# Side-chain edits in a minibinder against a YhcH/YjgK/YiaL family protein

The target was a YhcH/YjgK/YiaL family protein from Gammaproteobacteria.

Target sequence: MIIGHVDTLQLAGLPGVLLAILSRPDCALSALQHRDDGRWQPEGEDWYCTIGPAMTQPGSQRHTEYHNDWLDIQLMLDGEEEINADPLPQVHPDFVEKKPDLFIVPSPHLTQSIRLLPGYFAVLFPGEPHQALCAVGQPAGVRKAVFKIPRTLISENM

Starting minibinder sequence: SRYRRAFIDFLADPANRRHFERLAARLAARGDPDGSRETLLYLYAGVIVAAKGDNPRRQRRAYEAFEEFLEVVAGDPDARLLRAAARRALRRHQ

A model of the two together, with the target as the first chain:
Amino acid sequence: MIIGHVDTLQLAGLPGVLLAILSRPDCALSALQHRDDGRWQPEGEDWYCTIGPAMTQPGSQRHTEYHNDWLDIQLMLDGEEEINADPLPQVHPDFVEKKPDLFIVPSPHLTQSIRLLPGYFAVLFPGEPHQALCAVGQPAGVRKAVFKIPRTLISENM
Amino acid sequence: SRYRRAFIDFLADPANRRHFERLAARLAARGDPDGSRETLLYLYAGVIVAAKGDNPRRQRRAYEAFEEFLEVVAGDPDARLLRAAARRALRRHQ
């Protein structure tokens, strides 16, 4: 789990592959803020980015999930959210795979709380449980970019 | 754009937020087998975000997608009220 800001990428301690992705001109904050909603994948890349609106909710209404084969970079474009997470993996073979590579943690133990404002990002590694889109105060509409990076890119190019 | 001004008026009316919350709660109570609650949350957030910005194309798309979805779920009285309120707000800014 890594927390950072796009204005200080070099201070976040990012693996070189992630630093390279976020340093692209088309991944600058203003570029992402102006890009249309939807999935975007640069030609020849194995990672992709989904940009769009989302609704924050009270944490009691948010599920907790992890991934096995992908990692997330969750970057706030407009608004704010709280992400509850933990650096200890909470993986179990009996947990339900609600969607491809999306596993639900039924009784999570989440010790960390991450506040994302525009330009802030969180990196969530495979196995790390996270409860995203928790409201800061009242439920609100936000716009975020979620990068999906195959774990093989990290293990081969760290 | 007239869509942005319509959204500002629509979102300022607390009755519309209550209609949204009741619709979302009923979709959740049914277990959301077709993803309609997820879709509603996405589209409502799209209206909120579009109202903050200055992108007329995103504003028009947010209105159209929201209004079209509310017709799909128009069997629900809060969906009908939300759709009517959104259409009324847009007419006020023609």

All structures and effects on binding described here were computed rather than measured.

## Round 1: Lys52Arg

The predicted outcome of Lys52Arg for engagement of the target was a large improvement, and the edit was carried forward. At this position in binder helix 3, both lysine and arginine formed a salt bridge with target Asp78 and a hydrogen bond to the backbone of target Gly141. Arginine's broad guanidinium group may have served both partners more easily than lysine's single amine.

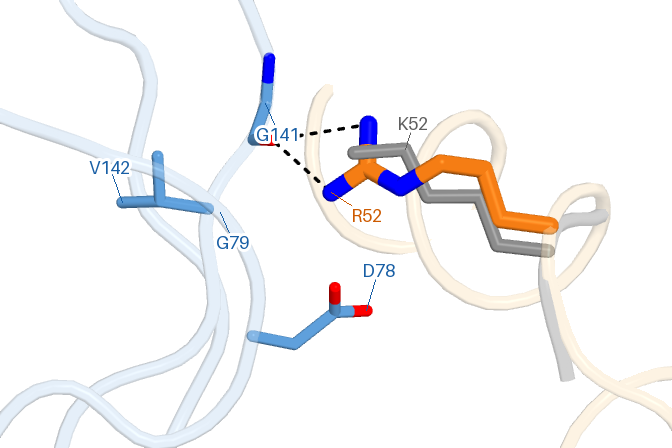
Lys52Arg beside target Asp78 and Gly141, with the old side chain in gray, the new one in orange and target residues in blue. Only one of the repeated predictions is pictured each time, with dashes for its possible hydrogen bonds; the text goes by what most predictions agree on, which may be fewer bonds.

## Round 2: Ile48Glu+Val49Arg

In silico, Ile48Glu+Val49Arg sharply lowered affinity relative to the best design so far and was not kept. In binder helix 3, Ile48 had rested against target Met55 and Gly141, and Val49 against target Gly141, Val142 and Arg143. The variant could not be placed reliably. Burying charges in place of these nonpolar groups was probably costly, although neither edit was tested alone.

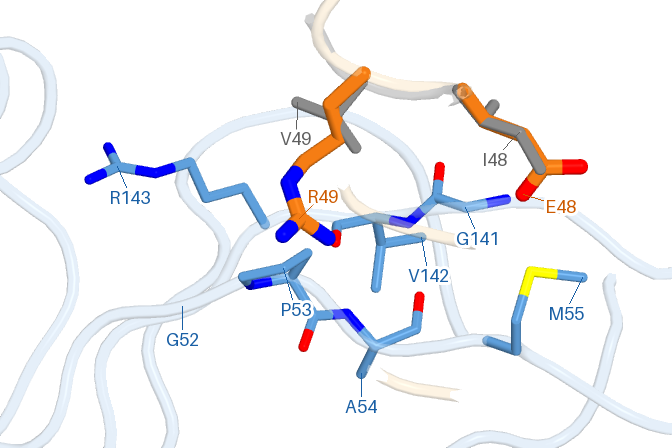
Ile48Glu+Val49Arg laid onto the earlier pose, near target Met55, Gly141, Val142 and Arg143.

## Round 3: Glu38Trp+Ala45Phe

With Glu38Trp+Ala45Phe, binding was expected to be far poorer, and the pair was set aside. In binder helix 3, Glu38 had formed a salt bridge with target Lys99, while Ala45 had nestled against target strand residues Pro53, Ala54 and Met55. No dependable binding mode emerged. The lost charge pair, crowding by the new rings, or both could have been responsible.

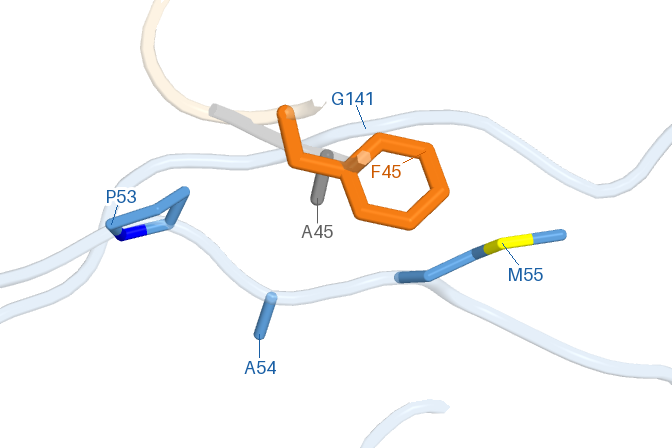
Ala45Phe with target Pro53, Ala54, Met55 and Gly141.

## Round 4: Leu41Ile

The computed effect of Leu41Ile on binding was roughly neutral, so leucine stayed. Leu41, in binder helix 3, had only grazed target Met55 and Gln57, and isoleucine still brushed Met55. So light a contact apparently accommodated either branching pattern.

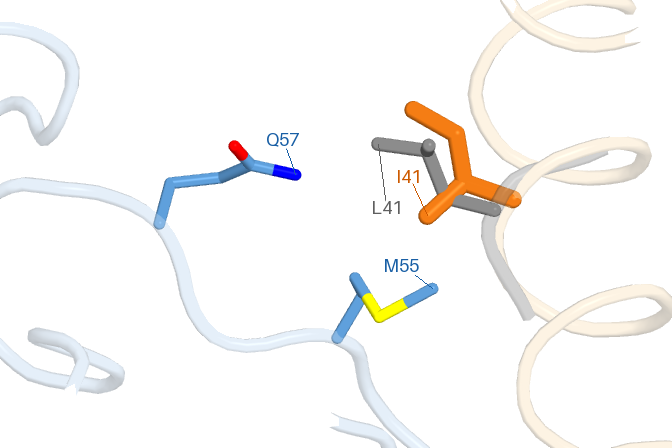
Leu41Ile beside target Met55 and Gln57.

## Round 5: Ala45Leu

The prediction marked Ala45Leu as probably a much worse binder, and alanine was retained. Its methyl group had fitted against target Pro53, Ala54 and Met55, whereas leucine left the binder's placement uncertain. Since both residues are nonpolar, this single edit suggested that the helix lay too close to the target strand to admit more bulk.

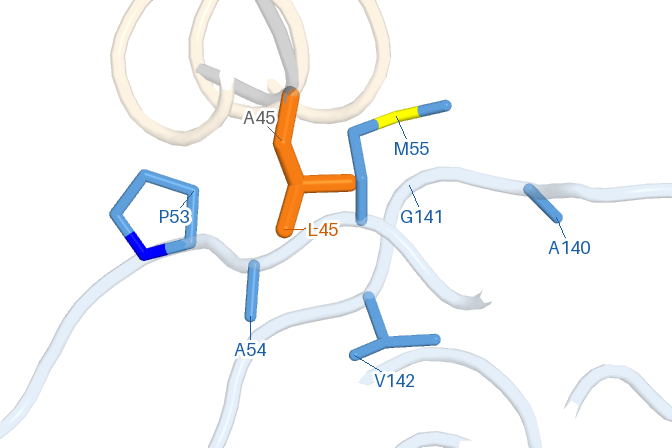
Ala45Leu superimposed on the earlier pose, near target Pro53, Ala54 and Met55.

## Round 6: Arg37Tyr+Ala86Leu

According to the prediction, the Arg37Tyr+Ala86Leu variant bound better than the best design so far, and both edits were carried forward. Arg37, in binder helix 3, had lightly touched target Gln57, but tyrosine made no lasting contact. Position 86, in binder helix 5, had no consistent target partner before or after. The contacts did not explain the gain, and neither edit could be credited alone.

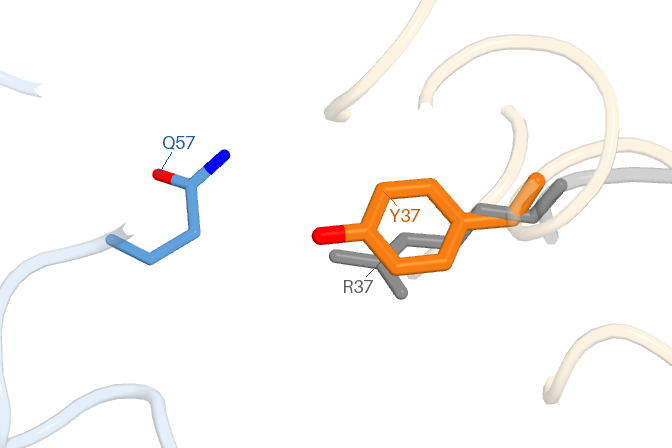
Arg37Tyr with target Gln57.

## Round 7: Ala45Tyr+Arg61Gln

For modelled engagement of the target, the outcome of Ala45Tyr+Arg61Gln was a large loss, and the pair was dropped. Binder Ala45 had lain against target Pro53, Ala54 and Met55, and Arg61, in binder helix 4, had formed a salt bridge with target Asp36. The variant had no well-defined pose. Tyrosine plausibly crowded the strand and glutamine lacked the charge for the bridge, but their shares were unresolved.

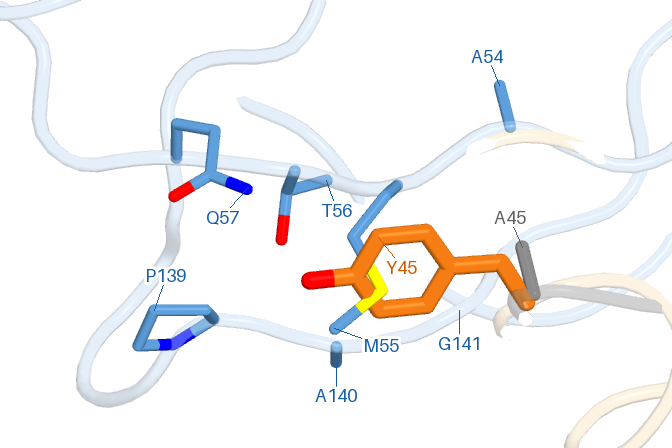
Ala45Tyr laid onto the earlier pose, near target Ala54, Met55 and Gly141.

## Round 8: Val49Leu+Arg52Lys

Val49Leu+Arg52Lys lowered the computed affinity and was not kept. Binder residue 49 traded target Val142 for Pro53 while staying against Arg143. The restored lysine only skimmed target Asp78, without arginine's salt bridge or its hydrogen bond to target Gly141.

The binder also shifted. Its Phe20 and Ala28 met target Met55 and Gln61, respectively, and its Asp32 gained a backbone hydrogen bond with target Lys98. It lost the salt bridges from its Glu38 and Arg61 to target Lys99 and Asp36, and the bond from its Arg58 to the backbone of target Gln33. Undoing round 1 probably contributed, leaving leucine's own effect unclear.

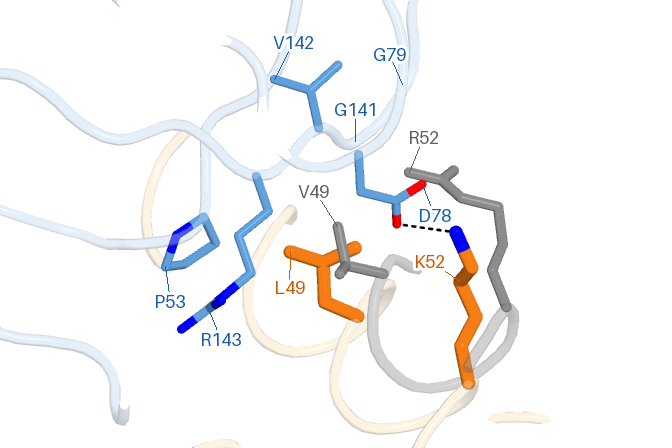
Val49Leu+Arg52Lys with target Pro53, Asp78, Gly141, Val142 and Arg143.

## Round 9: Tyr44Leu+Ile48Lys

Once Tyr44Leu+Ile48Lys was made, predicted binding was far poorer, and neither edit was retained. Both original residues in binder helix 3 had leaned on target Met55, with Ile48 also reaching target Gly141. No trustworthy arrangement was found for the variant. As in round 2, a charge at position 48 may have suited this nonpolar patch badly, though losing the aromatic ring could also have mattered.

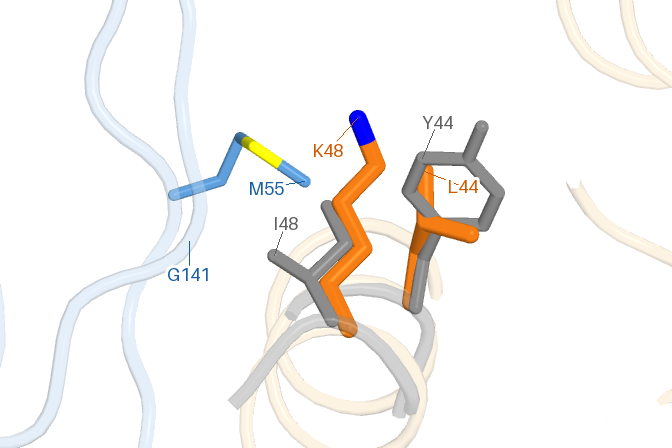
Tyr44Leu+Ile48Lys beside target Met55 and Gly141.

## Round 10: Arg58Lys

The modelled effect of Arg58Lys on binding was strongly detrimental, so arginine stayed. From binder helix 4, it had donated hydrogen bonds to the backbone of target Gln33 and Arg35, despite lying near the positive target Arg143. Lysine kept that like-charge neighbor but lost the bonds, and the bridge from binder Arg61 to target Asp36 also disappeared. The site seemed to need the guanidinium group's spread of donors more than charge alone.

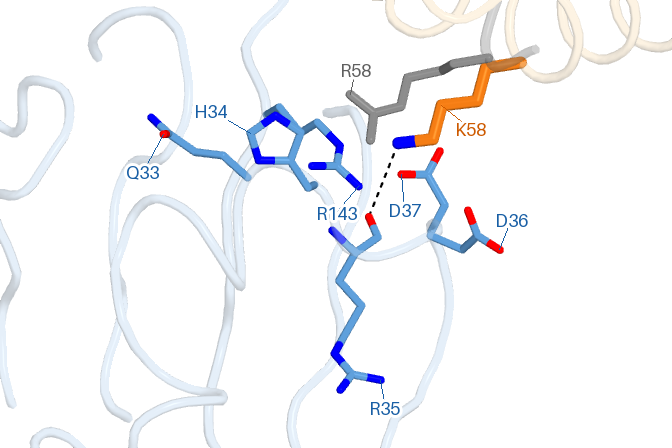
Arg58Lys among target Gln33, Arg35, Asp36 and Arg143.

## Round 11: Arg52Tyr+Arg57Lys

Arg52Tyr+Arg57Lys was predicted to give a much worse binder and was set aside. Tyrosine kept neither of binder Arg52's links to target Asp78 and Gly141, while position 57, in binder helix 4, had no stable target contact with either side chain. The pose moved, separating binder Glu38, Ile48 and Val49 from target Lys99, Gly141 and Val142, respectively. Losing Arg52 was the likelier cause, though this edit was not isolated.

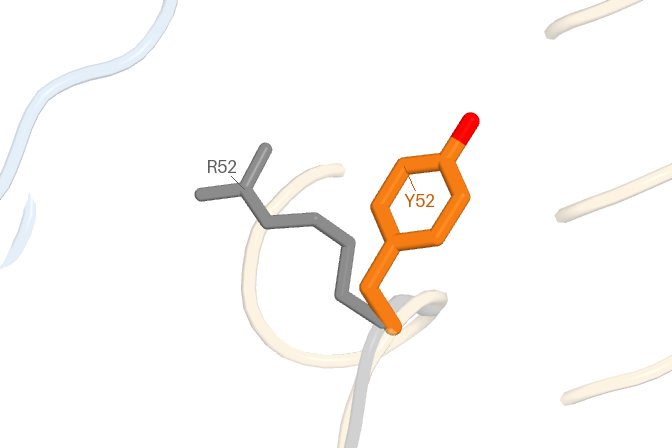
Arg52Tyr with the old binder laid onto the new pose, and no target residue near enough to draw.

## Round 12: Tyr42Trp

By the prediction, the Tyr42Trp variant bound worse than the best design so far, which therefore stood. At this site in binder helix 3, either ring lay against target Pro53, a common pairing of aromatic residues with proline. The larger indole may have fitted less well, but the contacts revealed no cause.

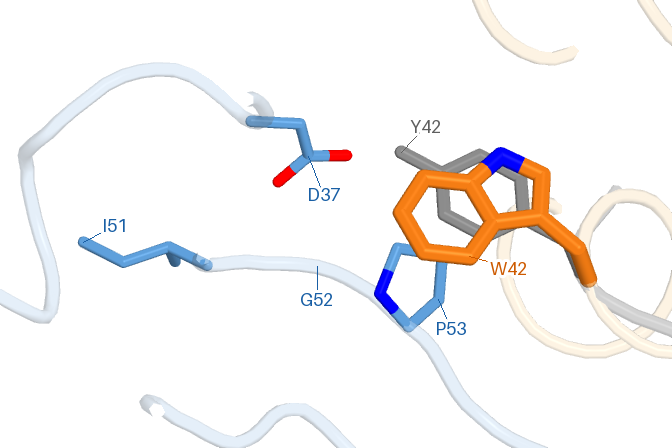
Tyr42Trp near target Asp37, Ile51, Gly52 and Pro53.

## Round 13: Tyr44Leu+Arg58Trp

The outcome of Tyr44Leu+Arg58Trp was a large loss in predicted engagement, and the pair was dropped. Binder Tyr44 had covered target Met55, and binder Arg58 had bonded to the backbone of target Gln33 and Arg35. The variant could not be positioned with confidence. Tryptophan was unlikely to reproduce those bonds, although leucine may have added to the damage.

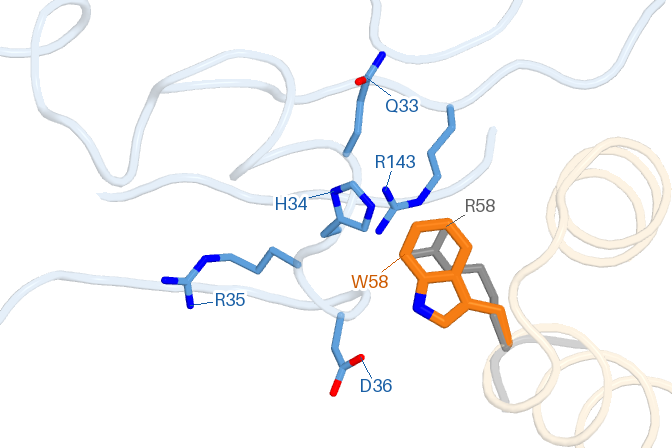
Arg58Trp overlaid on the earlier pose, near target Gln33, Arg35 and Arg143.

## Round 14: Arg61Tyr

In silico, Arg61Tyr greatly reduced affinity and was not kept. Binder Arg61 had paired with Asp36 in a target loop, and with tyrosine no reliable pose was obtained. A neutral ring cannot form a salt bridge, so the result suggested that this charge pair helped anchor helix 4.

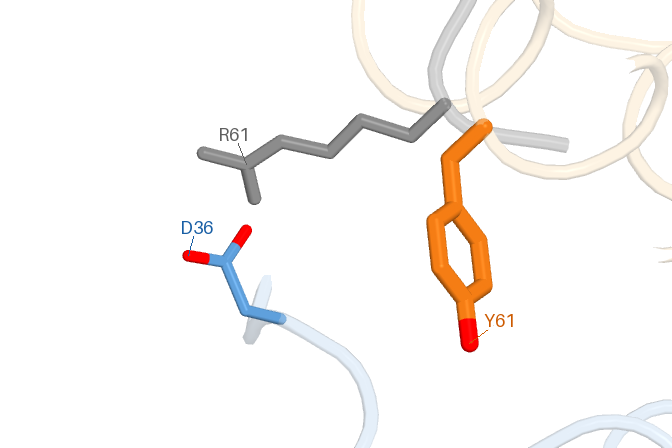
Arg61Tyr beside target Asp36.

## Round 15: Tyr44Glu

With Tyr44Glu, binding was expected to be much poorer, and tyrosine was retained. Glutamate still lay against target Met55, but binder Leu41 lost its contact with that residue. A carboxylate probably made a poor cover for methionine compared with an aromatic face.

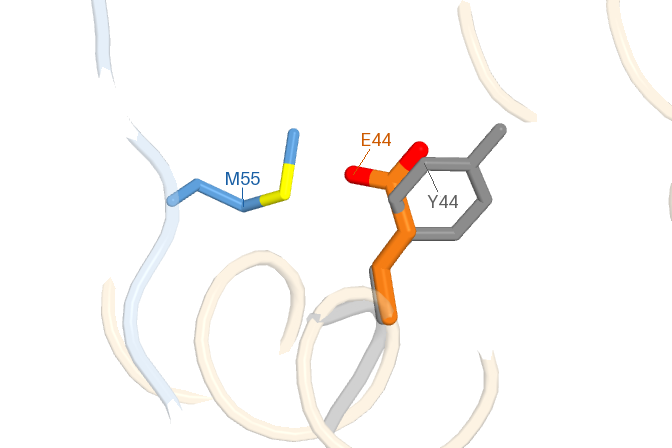
Tyr44Glu beside target Met55.

## Arg37Tyr+Lys52Arg+Ala86Leu and the target's preferences

The best design overall carried Arg37Tyr+Lys52Arg+Ala86Leu. It was predicted to bind far better than the start, through a confidently modelled interface.

Final sequence: SRYRRAFIDFLADPANRRHFERLAARLAARGDPDGSYETLLYLYAGVIVAARGDNPRRQRRAYEAFEEFLEVVAGDPDARLLRAALRRALRRHQ

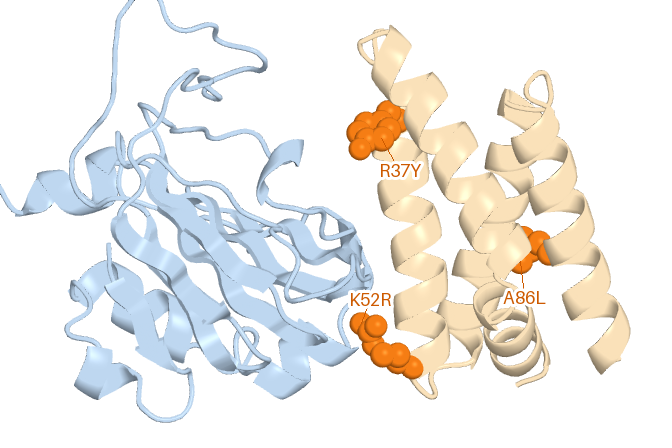
The whole final complex, with the target in pale blue, the binder in pale orange and the side chains of Arg37Tyr+Lys52Arg+Ala86Leu as orange spheres.

The predictions favored a largely nonpolar face on binder helix 3, laid against the target's strands. Small Ala45 sat at its center, with Tyr42 on target Pro53, Tyr44 and Ile48 on target Met55, and Val49 on target Val142 and Arg143. Binder position 41 accepted leucine or isoleucine.

Around this face, the predictions favored three binder arginines: Arg52 for target Asp78 and the Gly141 backbone, Arg58 for the backbone of target Gln33 and Arg35, and Arg61 for target Asp36. Binder Glu38 paired with target Lys99, though its value was never tested alone. Binder Tyr37 and Leu86 were favored as a pair without steady target contacts.

On the binder, the predictions argued against bulk at position 45, tryptophan at 42, glutamate at 44, tyrosine at 61 and even the conservative lysine at 52 or 58. Charges at 48 and 49 also appeared unfavorable, although that evidence came only from combined edits.